Biochemist: The target is a putative auto-transporter adhesin head GIN domain-containing protein from unclassified Bacteroidota, possibly just one domain.

Target sequence: MKAKSIFCLAVFAMSVMLLSNCKKDRTKHSREISDAQNIRGIVVEGSWSVYLRQGEQSSAKIEYSAFLDDKIEARVDNDGYLYLKVRRSIGITRDDLKAIVTIPKIEYIKASGASHIHSEGVFEGKANKIELNGASKINSLTYRGNDIDMTLNGASRCNMSGVAERAKIEANGSSEATMPDFTTKTLEIYLNGSSDAFITITERATGKLSGASKLRYRGNADLSGVQLSGASSIQKAE

Starting nanobody, numbered sequentially rather than by an antibody scheme: DVQLQASGGGSVQAGGSLRLSCVASQNVDSIPGVGWYRQVPGSQRERVALILADDIDYAGSVEGRFTISRDNAKNSIYLQMNNLKPEDSAVYYCRATLERPYWGQGTQVTVSS

The two are predicted to dock like this:
């Protein structure tokens, strides 16, 4: 028995509101995004389940519950960014919004709300940017490239693997970058609040940890350039 | 950790069929990405077939001839390979992707003319 939205009337027999979500039509609708031939990045807002696969021909398909039909924005802009947005609605779950996206390379990922991103394949790049806000999450992404900038805010989480020459990680709030199988030569890192990171570093790290934040690392790197304040800590892992 | 055990390889003449099996140490229905890759010595592994959130994708060279499936009761992922060609000869690996990729041991497929 699920809770009702504000527009669903419940009849109390026995003083209990037992009808849940009966007005929401969760019939699955599907459509392909017609302008998806040159996707270079993705901007996701809401509670999407996004599935990326590496492939040379860009494409995007969405599957959504019918009650959301007039609330979805799914399009590629003139700069090659795929926008997946939903207007605020009560009772959206990630089962209601799914996207399957094929993209050859990732220049930019921005996720907000409670969206989850899962990926398959190895994504190569030269200079790449990831921004996670709210309760957004990258569940799995394999990267191979030169420079990657990552900003994690709120309670966002990022699980990535692969390699970089230079990585920059800023994490705020209660964000977490769990990346022990990601190897970078150099790391610039800023962890604030109660944010945590776990990463492999082969040469050096710089930056600042504050609050109750924690950096765990693998590798034989020089961490002397990382300033500690508050109850923050650095721990070398095996 | 997910452990994967691949089997079912062997030798077959061109035009023949083989079925590869991959047994996982946990329920395969809950794994977002499962697939089969193959590798010829001296080359990188190439993706052959993928189930990603119930969407199925094949490499162009095998489409129409290979079928990927999964069976929750047996925690297994299958690759049915029909109309095999000598170019399909390779070591085949199953892969499951959760927070990171997990690989099975390879199984050799050899297709003779």

How does it sit?

Structural biologist: Every structure and binding effect here is computed, not measured. The nanobody lies against the target's strands. Its framework Tyr37 and CDR3 Thr97 hydrogen-bond to target Glu120, which also forms a salt bridge with CDR3 Arg95. In CDR2, Leu50, Leu52, Ala53 and Asp57 cover a patch around target Tyr51 and Arg53, while Asp55 pairs with target Arg53 and Lys61. CDR1 Pro32 rests on target His118.

Biochemist: What comes of G33A, L52I, T97S and P101K together?

Structural biologist: That is a poorer predicted binder. Lys101 in CDR3 gains hydrogen bonds to target Ser140 and Thr142, but Ser97 loses target His118, and binder positions 50, 52 and 57 all leave target Arg53. Uncovering that patch may outweigh the gains.

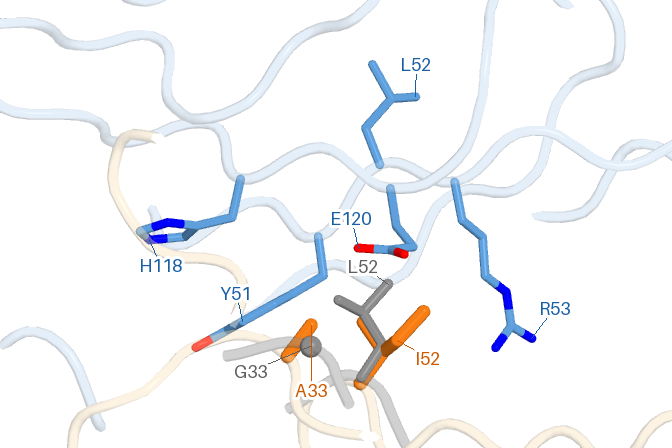
L52I and G33A near target Tyr51, Arg53 and Glu120, with old side chains gray, new ones orange and target residues blue. The close-ups each come from a single predicted structure, whose polar contacts are dashed; the discussion ignores those that don't recur across predictions.

Biochemist: And G33S, L50I, L52V and R100Y?

Structural biologist: They give a much poorer predicted binder. Ser33 adds hydrogen bonds to target His118 and Glu120, and Tyr100 reaches target Thr178 and Pro180. However, Ile50 loses target Arg53, and framework Arg47 loses its bond to the backbone of target Gln54. Branching near the backbone may fit CDR2 badly.

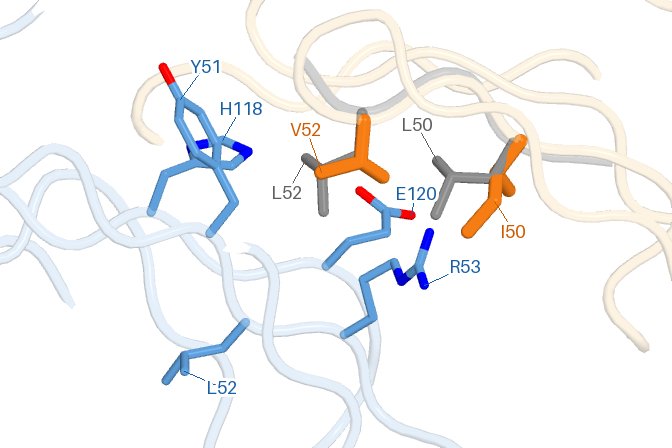
L52V and L50I beside target Tyr51, Arg53 and Glu120.

Biochemist: What about P32W, G33N, T97H and E99H?

Structural biologist: Again, a far poorer predicted binder, with no reliable placement on the target. Three residues near target His118 grow larger, so crowding is plausible.

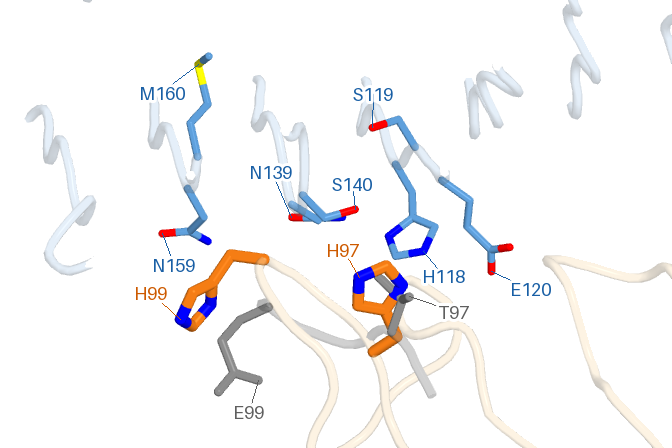
T97H and E99H with target His118, Glu120 and Ser140.

Biochemist: How does R95K fare alone?

Structural biologist: It is a better predicted binder and becomes the working design. Lysine keeps arginine's salt bridge to target Glu120, so the contacts don't explain the gain. Its smaller charged tip may simply fit more easily.

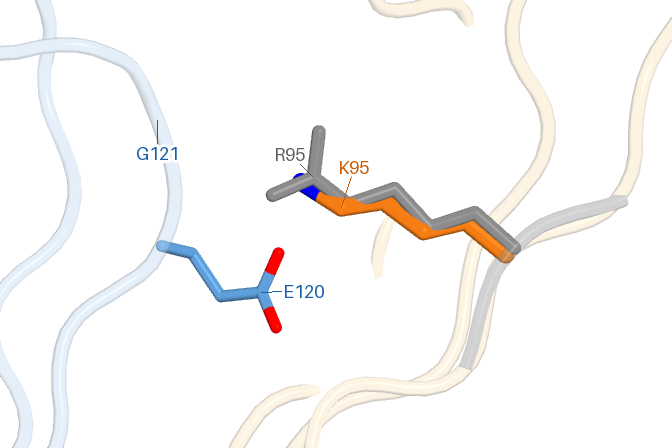
R95K beside target Glu120 and Gly121.

Biochemist: On that background, L52R, D55E, D57Y and T97N?

Structural biologist: The result is a much poorer predicted binder, without a dependable pose. Leu52 previously lay against target Tyr51 and Arg53, and an arginine there might be repelled by Arg53, but any of the four could be responsible.

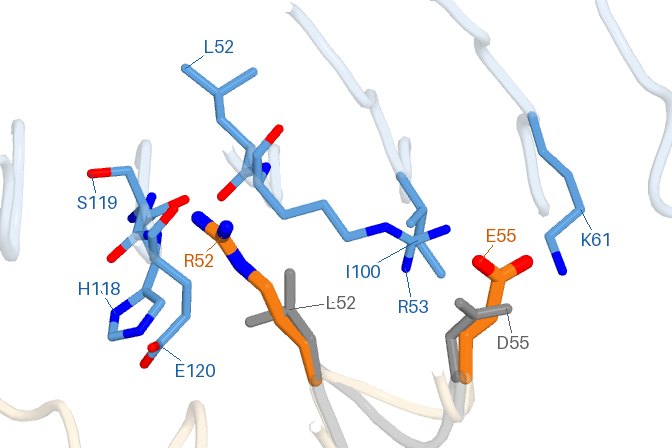
L52R and D55E, laid onto the earlier design's pose, near target Arg53, Lys61 and Glu120.

Biochemist: What if the round has only D57Y and R100Y?

Structural biologist: That pair makes a far poorer predicted binder. Tyr57 touches target Arg53 as aspartate did, and Tyr100 merely grazes target Ser140. Meanwhile, binder Asp55 loses its salt bridge to Arg53 and Thr97 leaves target His118, so the rings seem to add little in return.

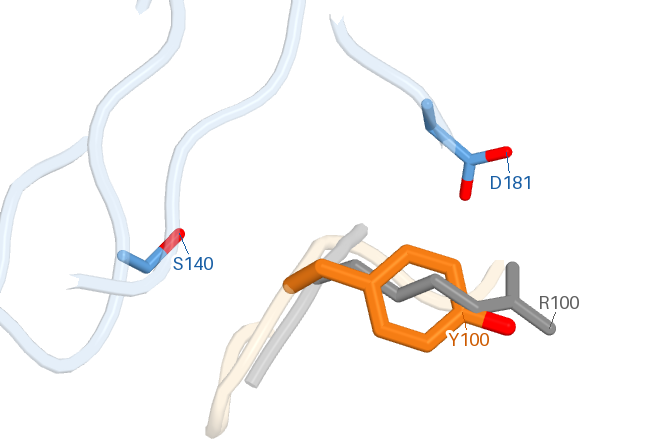
R100Y with target Ser140 and Asp181.

Biochemist: G33K with D57E?

Structural biologist: A much poorer predicted binder, whose position is uncertain. Gly33 only brushed target His118 and Glu120, and there may be no room for lysine, though the longer acid at 57 could also matter.

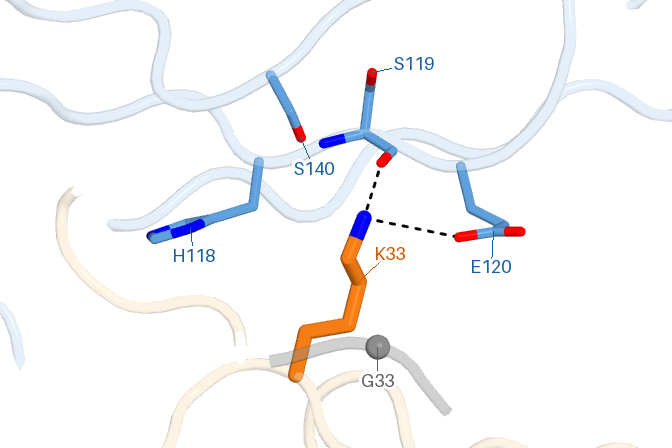
G33K near target His118, Ser119 and Glu120.

Biochemist: How about L50M and D57N?

Structural biologist: This too is a far poorer predicted binder. Met50 keeps target Glu120 but loses target Arg53. Asn57 still touches that arginine, without a negative charge to complement it. Either change could be costly.

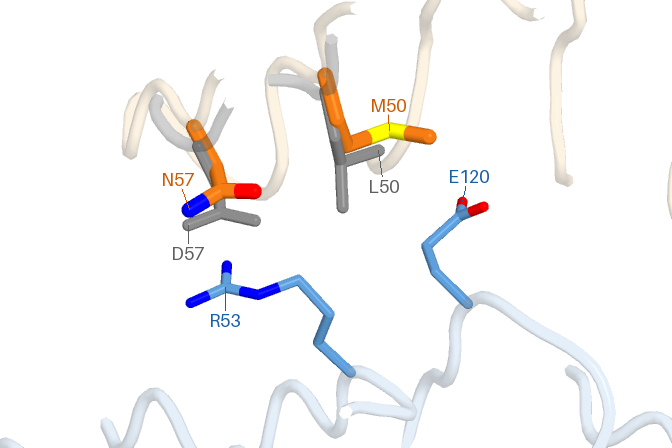
L50M and D57N beside target Arg53 and Glu120.

Biochemist: And L52F with D55S?

Structural biologist: They yield a much poorer predicted binder. Phe52 spreads further than leucine, adding the target's Leu52, His118, Ser119 and Glu120. But Ser55 gives up both salt bridges, and binder Arg47, Leu50 and Thr97 each lose a contact. Broader packing apparently cannot cover those losses.

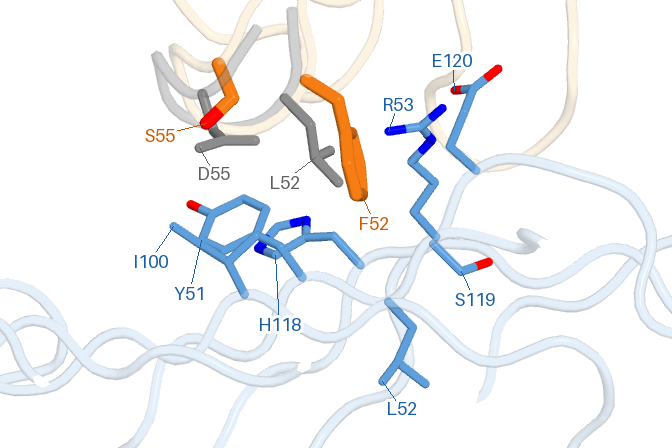
L52F and D55S among target Tyr51, Arg53, Ile100 and His118.

Biochemist: What happens with L52M, T97A, R100Y and P101N?

Structural biologist: This is a better predicted binder, and all four enter the working design. Flexible Met52 keeps target Tyr51 and Arg53 while extending to His118, Ser119 and Glu120. Ala97 surrenders threonine's bond to Glu120, but binder Arg47 now forms a salt bridge there. Tyr100 lies against target Asn159 and Thr178, Asn101 hydrogen-bonds to target Thr142, and binder Glu99 pairs backbones with target Ser140. The credit cannot be divided.

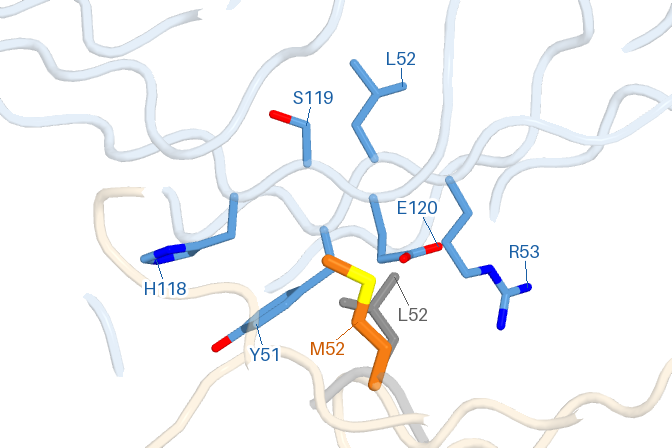
L52M with target Tyr51, Arg53, His118 and Glu120.

Biochemist: What does L98Q do in CDR3?

Structural biologist: It is about as good a predicted binder, and Leu98 stays. Both residues bond to target Ser140 through their backbone, which probably makes the side chain unimportant.

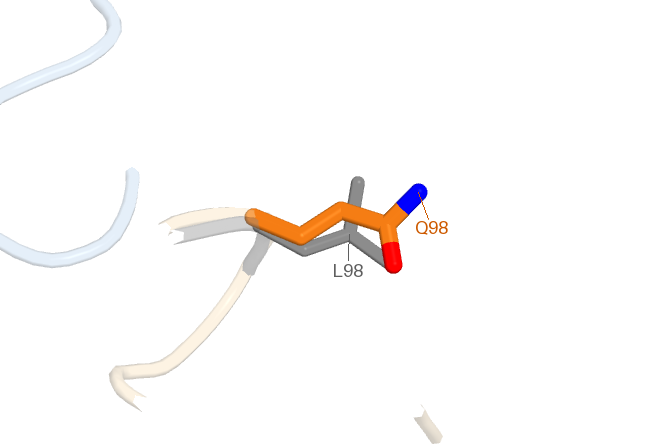
L98Q, with no target residue close enough to be drawn.

Biochemist: Then M52L, D57E, A97T and N101P?

Structural biologist: That makes a far poorer predicted binder. Thr97 regains its bond to target Glu120, but Leu52 retreats to target Tyr51 and Arg53, Pro101 loses target Thr142, and Arg47 loses its salt bridge. Glu57 finds no steady partner. This suggests that the three reverted residues were useful as a group.

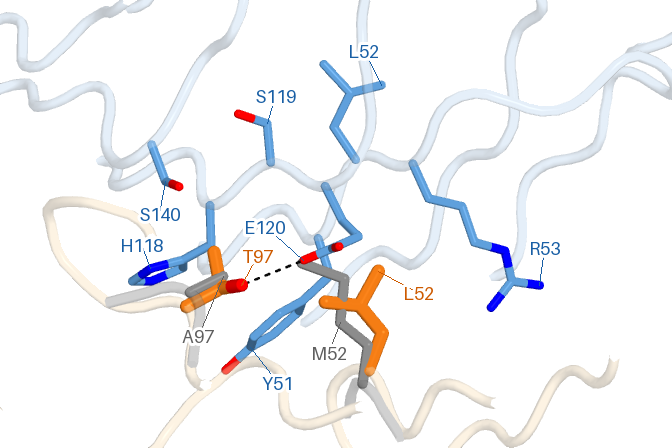
M52L and A97T near target Tyr51, His118, Glu120 and Ser140.

Biochemist: P32K and Y100I?

Structural biologist: They produce a much poorer predicted binder. Lys32 touches target Tyr51 and His118 as proline did, but may leave CDR1 less rigid. Ile100 loses target Asn159 and Thr178, and neighbouring Asn101 loses its bond to target Thr142.

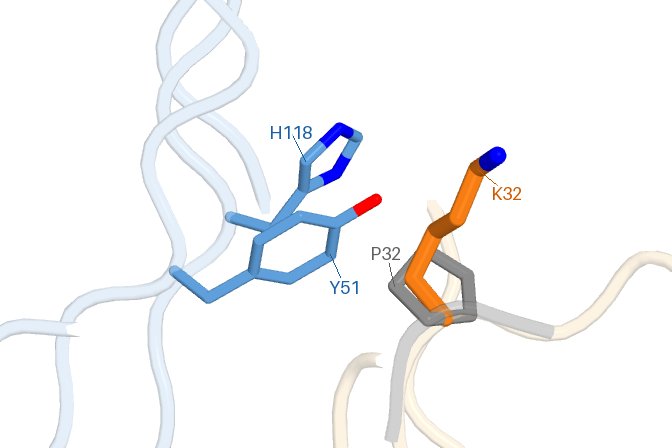
P32K beside target Tyr51 and His118.

Biochemist: What about D57Y with Y100R?

Structural biologist: That is a better predicted binder and the new working design. Asp57 no longer had a steady contact, whereas Tyr57 lies against target Arg53, plausibly pairing its ring with the positive charge. Arg100 only skims target Ser140, and binder Asp55 loses its bridge to Arg53. Tyr57 appeared in two unsuccessful rounds, so its value probably depends on its surroundings.

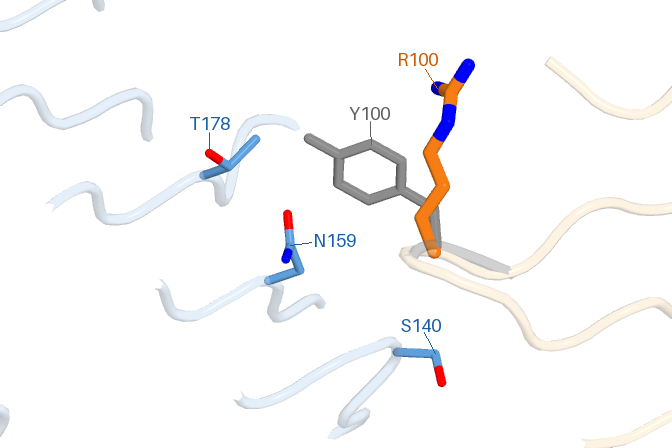
Y100R with target Ser140, Asn159 and Thr178.

Biochemist: And K95N?

Structural biologist: It is a poorer predicted binder. Short, neutral asparagine hardly reaches target Glu120, and the salt bridge disappears. As the only substitution, it argues for a positive charge here.

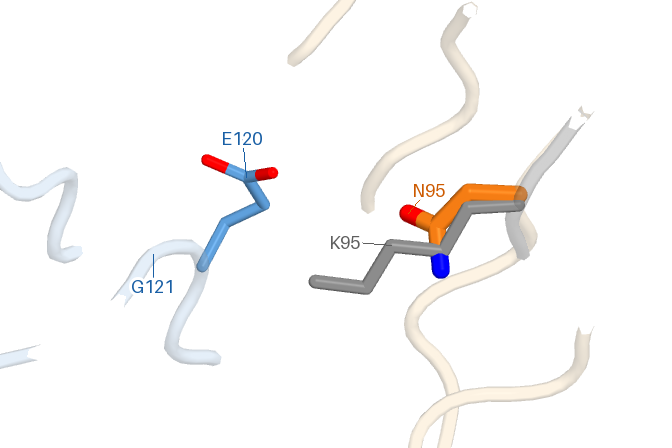
K95N beside target Glu120 and Gly121.

Biochemist: Which design is best overall?

Structural biologist: The one carrying L52M, D57Y, R95K, T97A and P101N, with Arg100 restored. It is a far better predicted binder than the start, and its interface is modelled with confidence.

Final sequence: DVQLQASGGGSVQAGGSLRLSCVASQNVDSIPGVGWYRQVPGSQRERVALIMADDIYYAGSVEGRFTISRDNAKNSIYLQMNNLKPEDSAVYYCKAALERNYWGQGTQVTVSS

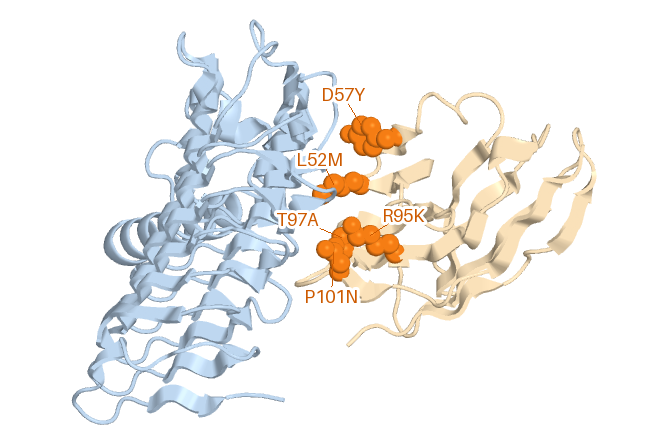
The final complex, with the target pale blue, the binder pale orange and side chains that differ from the start as orange spheres.

Biochemist: So what does this target want?

Structural biologist: The predictions favor surrounding target Glu120 with positive charges and hydrogen-bond donors: binder Lys95, Arg47 and Tyr37. Lysine at 95 does better than arginine or asparagine, the clearest single-residue evidence.

Across target Tyr51, Arg53 and His118, they favor nonpolar or aromatic cover from Pro32, Leu50, flexible Met52, Ala53 and, in this setting, Tyr57, with acidic Asp55 facing target Lys61. CDR3 does well with a small residue at 97, backbone bonds from 98 and 99 to target Ser140, and polar Asn101 reaching target Thr142.

Avoid removing the positive charge at 95. Be wary of enlarging Gly33 or replacing Pro32, Leu50 or Asp55: every such variant is a poorer predicted binder, though always with other substitutions present.